Mutations in a minibinder against an actinomycete dUTPase

The target, deoxyuridine 5'-triphosphate nucleotidohydrolase (dUTPase) from Actinomycetota, presents a chemically mixed site. A strand of small nonpolar residues lies beside an N-terminal loop rich in proline, leucine and aspartate, with arginines and a glutamate nearby. A binder has to satisfy backbone hydrogen bonds and cover nonpolar surface while accommodating both signs of charge.

Target sequence: MLDPDLLPPSYARAGDAGADLRARHDVVLAPGERALVDTGVAVAVPQGHVGLVHPRSGLAVKHGITVVNAPGTVDSGYRGELKVCLLNTDARESYTVRRGERIAQLVIQPVVTARFVPSDELDDSERGERGFGSSGTH

Starting binder, 69 residues: GLEPWPFYIYPGPPTPEEMEEMLERFIRAVRRVGARGLETLRRYLEIATQYPPELLAEFRRALEAAEAQ

The predicted pose of the binder on its target:
Amino acid sequence: MLDPDLLPPSYARAGDAGADLRARHDVVLAPGERALVDTGVAVAVPQGHVGLVHPRSGLAVKHGITVVNAPGTVDSGYRGELKVCLLNTDARESYTVRRGERIAQLVIQPVVTARFVPSDELDDSERGERGFGSSGTH
Amino acid sequence: GLEPWPFYIYPGPPTPEEMEEMLERFIRAVRRVGARGLETLRRYLEIATQYPPELLAEFRRALEAAEAQ
């Protein structure tokens, strides 16, 4: 049975990079506490793309709430409920997450598969003044 | 307990074939929800800005038909 009262992910403003994810349940975060918060949604991210779960700037600035594993990776094959690991970084104040509150944002973007090729060296760089490239080399 | 809402993601401007598929998925979702779910979808369509207008019109039509039953 689908959860009937939770708004689907949406973009608050035209041009926003992330769609809002909302809390499925009330959760109280004591100072320094973290909790895994359900969102009530599951997504099918297409091949060649990734979902990234980012903190909301408002919660971070106003209440010190962040996402522990930001950005949380949603692989194209993941079909489970999206969950957000929130952390209250405030040393003194609790924060109450309310059902339906926007707690994170989901960014969908293209992603590549890297082909890692072993090599015997990397090209020199200007940073190399202290290290491997101390003389500028061979 | 309650199931999470499943969403397929279409990353670019949809082709006509993709719009047809999106509509079919929406119709199936409308058939699975009760009166509270239909109300939530109606509120969602009020704020959704990422769909072509013709697709939104089809979504609204499907929702209205389900609400009339």

All structures and binding effects described here are predicted by computation, not measured in a laboratory.

In the starting design, the binder's strand pairs with target G40, A42 and A44 through the backbone of W5, F7 and I9. The loop preceding it meets the target's N-terminus, and the binder's second helix sets R36, T40 and Y44 along target P4 to P8. Each design is built on and compared with the template, the best design so far. Mutations always refer to the binder.

G1Y/R32I/T40D is predicted to diminish binding. Binder positions 1 and 32, in the N-terminal loop and first helix, lose their marginal contacts. T40 hydrogen-bonds to the backbone of target P4 and packs against target L7, whereas the aspartate bonds to the backbone of target D5 and lies near its negative charge. Repulsion and lost packing are plausible causes.

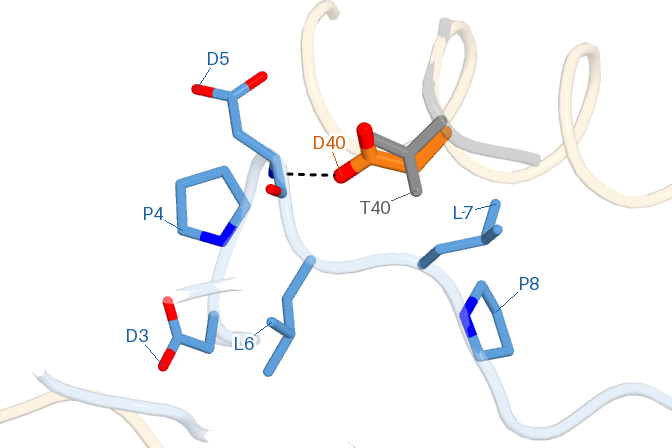
T40D near target D3 to P8, with the old side chain in gray, the new one in orange and target residues in blue. Only one of the repeated predictions is pictured each time, with dashes for its possible hydrogen bonds; only those that persist from model to model count as bonds in the text.

E3Q/Y44E is also predicted to diminish binding. The glutamine keeps a backbone hydrogen bond to target M1, but loses the packing there and the bond to target D3. Binder position 44 still touches target P8, although a charged glutamate is probably a poorer partner for proline than an aromatic ring.

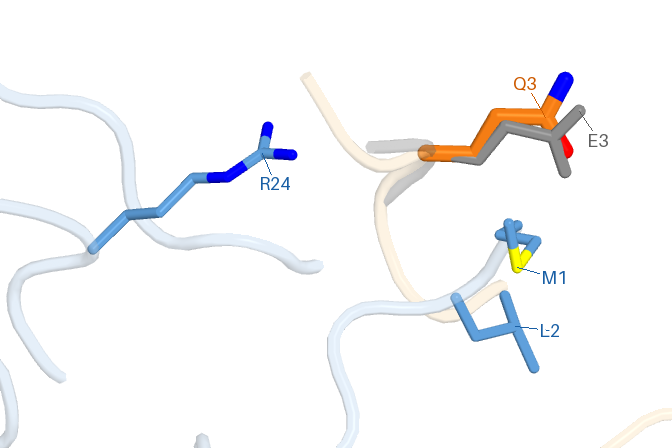
E3Q beside target M1, L2 and R24.

With Y44H/Q50V, predicted binding is essentially unchanged, and the template stays. Histidine preserves a ring against target P8, and valine turns a glancing loop contact with target Y11 into packing. Binder I9 also gains contact with target A44 and V45, without evident net benefit.

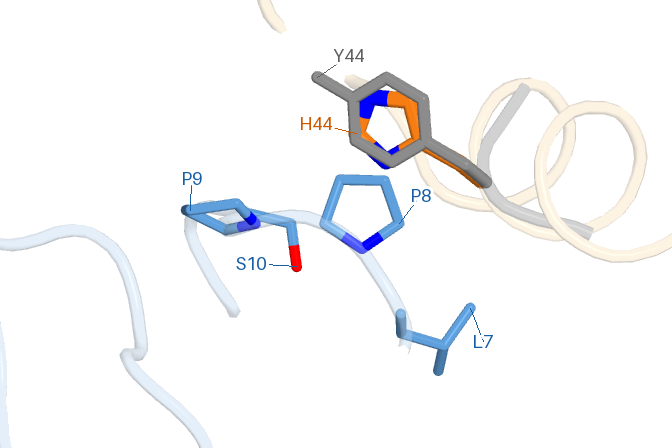
Y44H alongside target L7, P8, P9 and S10.

L2F/P11V likewise leaves predicted binding about the same and is not kept. Phenylalanine adds packing against target L2 but gives up a backbone hydrogen bond to target R24, changes that may offset each other. Valine, in the loop after the binder's strand, covers target P46 and H49 as proline does.

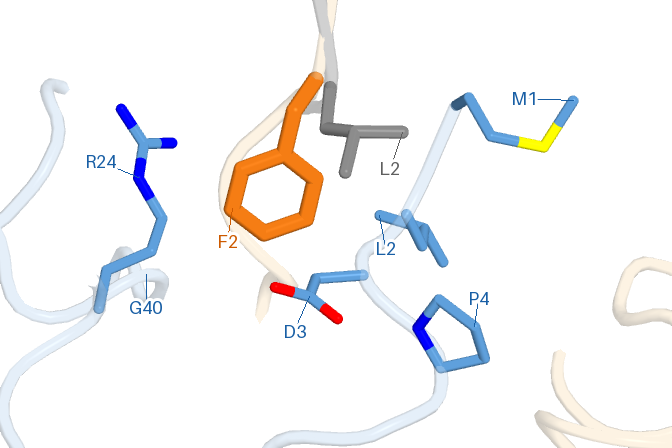
L2F among target M1 to P4, R24 and G40.

W5F/R36K has no appreciable predicted effect, so the template stands. Phenylalanine retains the strand pairing and the packing against target L2, but lacks the indole NH and loses the hydrogen bond to the backbone of target D3. Lysine forfeits the salt bridge from binder R36 to target D5. Neither polar contact seems essential in this setting.

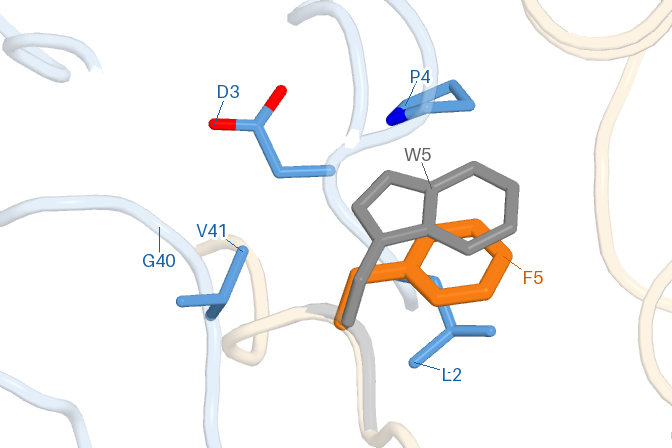
W5F with target L2, D3, P4, G40 and V41.

E3Y/P4E is predicted to diminish binding. Tyrosine trades the backbone bonds with target M1 and D3 for one to target R24, which binder L2 no longer makes. Glutamate occupies the proline's place against target G40, V41, A42 and E81, bringing like charges together at E81, which probably adds to the cost.

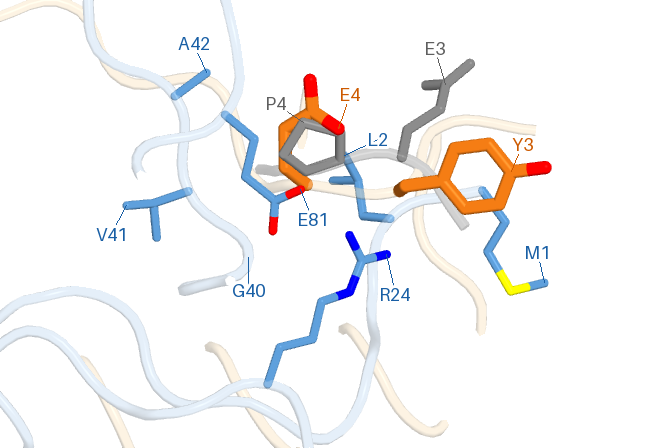
E3Y and P4E near target M1, R24, G40 to A42 and E81.

L2D/E3Q/R36I is predicted to boost binding and becomes the template. Isoleucine replaces the salt bridge to target D5 with packing against target D3 and D5, while its backbone bonds to D3. Binder D2 keeps the backbone bond to target R24, placing an acid near that arginine, and Q3 makes only light contact. Binder W5 now reaches target P4 and P8, and V33 meets target L2. The gain may come from a resettling of the target's N-terminal loop, but no single mutation can be credited.

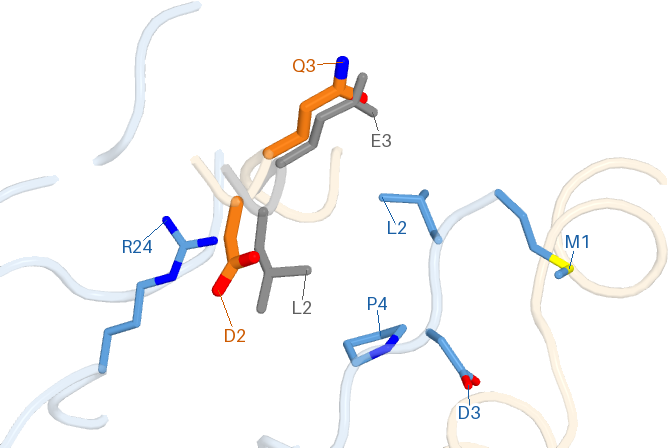
L2D and E3Q beside target M1 to P4 and R24.

A large predicted loss of binding follows from W5F/I9F. No reliable bound arrangement emerges, so the new contacts are unknown. In the template, W5 covers target P4 and P8, while I9 fits against target V43, P46 and I108. The earlier tolerance of W5F casts suspicion on the bulkier ring at binder position 9, although the tryptophan's contacts have since changed.

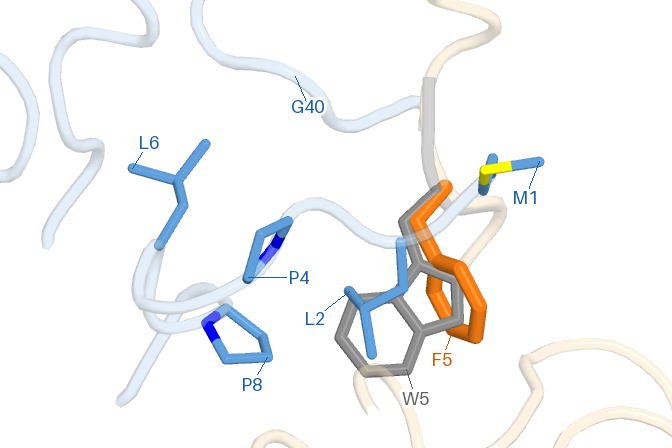
W5F with target M1, L2, P4, L6, P8 and G40.

F7W/R43W is predicted to diminish binding sharply. The tryptophan at binder position 7 maintains strand pairing but loses target P9, and the one in the helix packs against target L7 as arginine does. Binder W5 loses target P8, and T40 loses target D5. The added bulk may push the target's loop out of place.

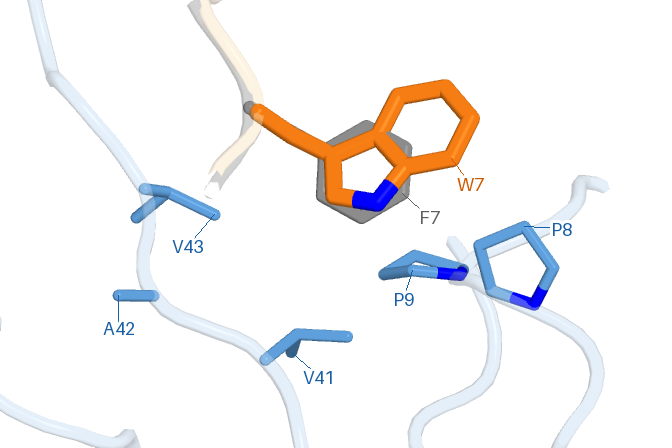
F7W near target P8, P9 and V41 to V43.

P4I/F7I is predicted to boost binding, and both mutations pass into the template. Binder I4 adds target G40 to the proline's contacts with target V41, A42 and E81. Binder I7 gives up target P9 but reaches target V43. Isoleucine is β-branched and favors extended backbone, which may suit packing along this strand. Binder G1 gains backbone bonds to target D3 and D5, and D2 gains a salt bridge to target R99, although I9 loses its backbone bond to target A44.

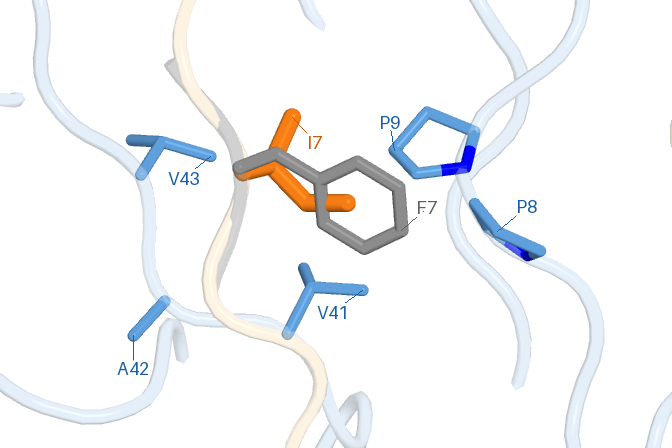
F7I near target P8, P9 and V41 to V43.

For Q3R/A35V/R43L, the prediction is diminished binding. Binder Q3 in this template hydrogen-bonds to the backbone of target M1 and D3, whereas arginine only packs against target L2 and P4. In the helix, valine remains as peripheral as alanine, and the shorter leucine scarcely reaches target L7. The lost bonds and reduced reach could both matter.

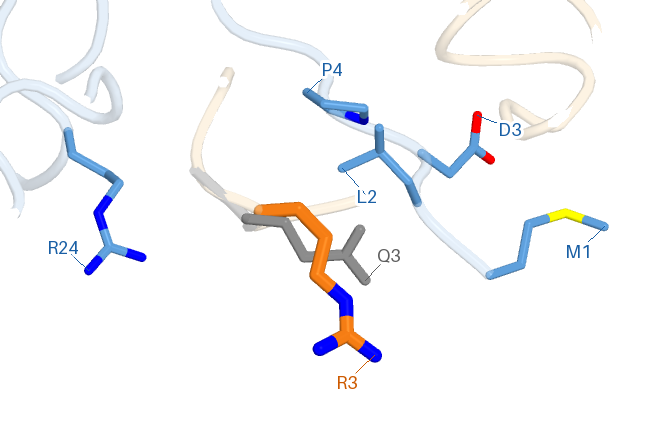
Q3R beside target M1 to P4 and R24.

G1I/I4E is predicted to diminish binding. Binder position 1 loses its backbone bonds to target D3 and D5, perhaps because they depend on glycine's flexibility. Glutamate forms a salt bridge with target R24, but loses target A42 and again sits near target E81. The new ion pair apparently does not repay these costs.

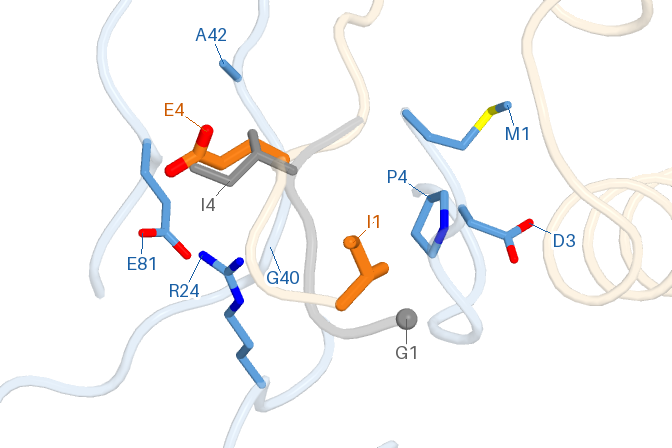
G1I and I4E among target M1, D3, P4, R24, G40, A42 and E81.

Q3A/W5Y/Y44F, too, is predicted to diminish binding. Each mutation removes a side-chain hydrogen bond to target backbone: binder Q3 loses M1 and D3, W5 loses L6, and Y44 loses P9. The replacement rings still cover target P8, but the smaller one at binder position 5 no longer reaches target L2. Ring packing alone appears insufficient to make up the difference.

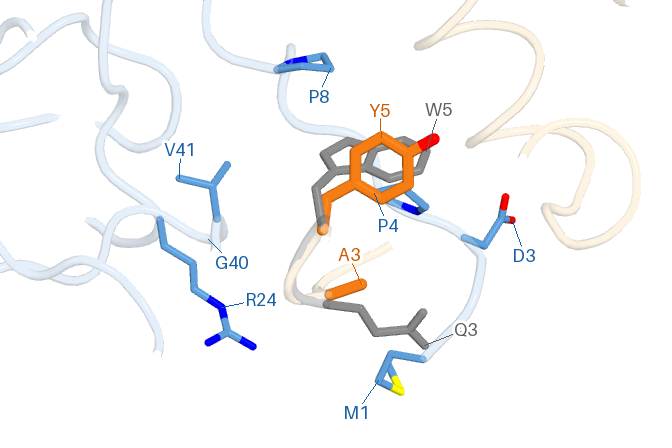
Q3A and W5Y near target M1, D3, P4, P8, R24, G40 and V41.

With D2E/W5F/I36K, binding is predicted to diminish greatly. The longer acid contacts target M1 instead of forming salt bridges with target R24 and R99. Phenylalanine keeps target P8 and the strand pairing but loses target L2, P4 and L6, and lysine only grazes the target's loop. Binder G1 also loses its backbone bonds. Phenylalanine and lysine are tolerated at these positions in the starting design, so any cost they carry probably depends on their surroundings.

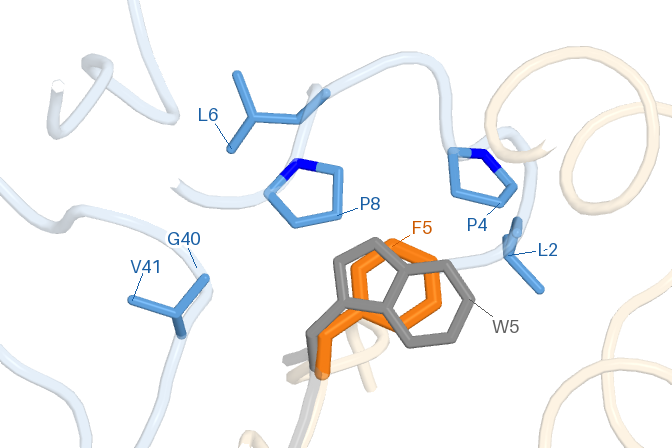
W5F with target L2, P4, L6, P8, G40 and V41.

P6V/I7F is predicted to diminish binding substantially. Valine loses the packing of the strand's proline against target L2. The restored phenylalanine regains target P9 but loses target V41 and V43, and binder I4 loses target A42. Binder I9 recovers its backbone bond to target A44, so fuller strand pairing does not seem to compensate for poorer side-chain fit.

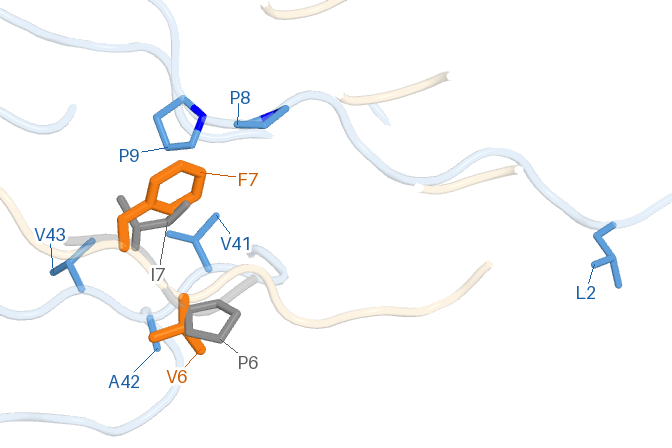
P6V and I7F near target L2, P8, P9 and V41 to V43.

D2P/I7R/R43Y produces a large predicted drop in binding, and the complex cannot be modelled with confidence. Proline removes the acid that pairs with target R24 and R99, arginine puts a charge where isoleucine meets target P8, V41 and V43, and tyrosine changes the partner of target L7. Any of these could contribute.

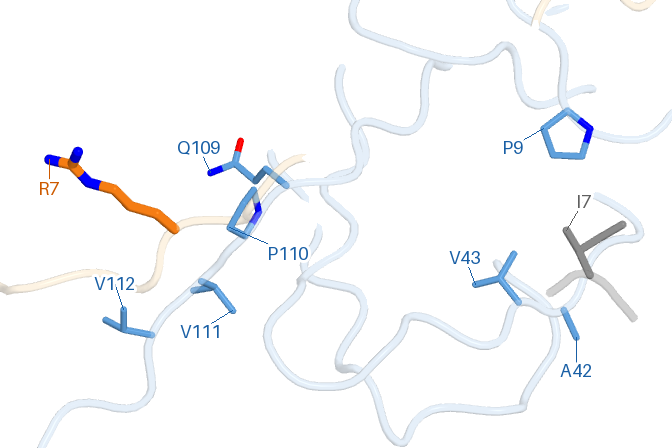
I7R laid onto the template's pose, with target P9, A42, V43 and Q109 to V112.

Y8E/R32Q is predicted to diminish binding markedly. Glutamate largely loses the tyrosine's packing against target A44, and glutamine loses a faint contact with target M1 and L2. Binder G1, Q3 and W5 also shed contacts with the target's loop. The local changes hardly explain so large an effect, though glutamate's lower strand propensity may play a part.

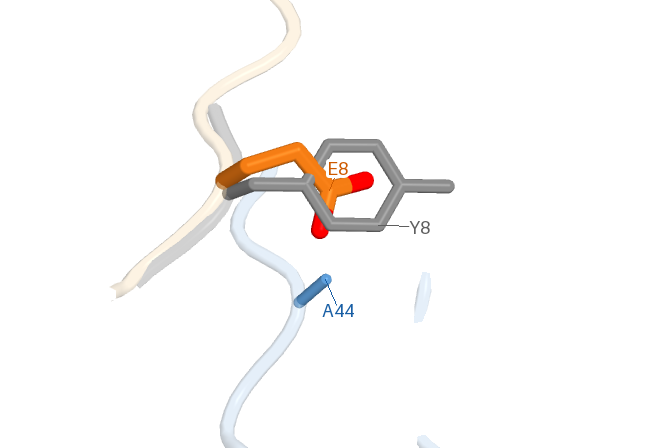
Y8E beside target A44.

For D2E/T40H/Y44W, greatly diminished binding is predicted. Glutamate keeps the salt bridge to target R24 but not to R99. Histidine moves the hydrogen bond at binder position 40 from the backbone of target P4 to that of D5, while tryptophan keeps the bond to target P9 but loses the packing there. Binder G1 and G34 lose their bonds to target D3, suggesting that the larger side chains disturb the fit of the loop.

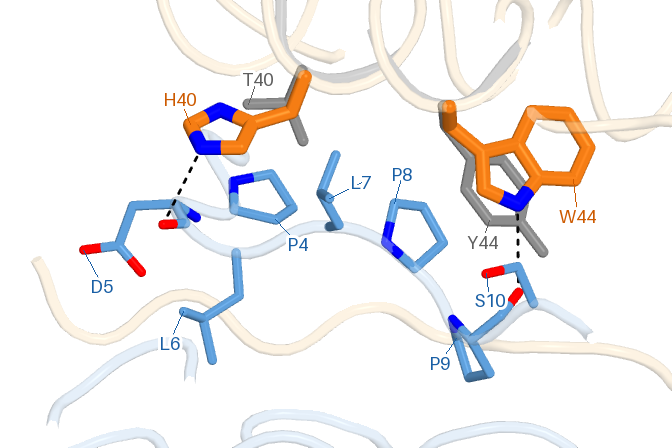
T40H and Y44W along target P4 to S10.

The best design overall carries L2D/E3Q/P4I/F7I/R36I. It is predicted to bind far more strongly than the starting design, and its interface is modelled with confidence.

Final binder: GDQIWPIYIYPGPPTPEEMEEMLERFIRAVRRVGAIGLETLRRYLEIATQYPPELLAEFRRALEAAEAQ

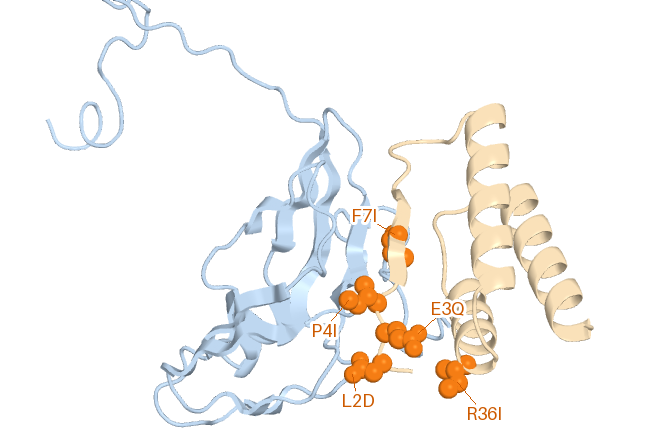
The final complex, with the target in pale blue, the binder in pale orange and side chains that differ from the start as orange spheres.

The predictions favor a binder that pairs a strand with target G40 to A44 while holding the target's N-terminal loop between that strand and a helix. Because the mutations are tested in groups, the preferences at individual positions are inferences. Along the strand and just before it, the favored pattern is branched nonpolar side chains at binder positions 4, 7 and 9, against target V41, A42, V43 and I108. Tryptophan at position 5 spans target L2, P4 and P8 and bonds to the backbone of target L6, with proline at 6 and tyrosine at 8 completing the packing.

At the binder's N-terminus, the predictions favor glycine at position 1, a short acid at 2 for target R24 and R99, and an amide at 3 for the target's backbone. In the helix, they favor isoleucine at 36, a small uncharged hydrogen-bonding residue at 40, a long side chain at 43 to reach target L7, and a ring, preferably tyrosine, at 44 over target P8 and P9. They disfavor acids at binder positions 4 and 40, next to target E81 and D5, and at 8 and 44, against nonpolar surface. Designs with glutamate at position 2, a large ring or charge at 7, or a large ring at 9 also fare poorly in the predictions.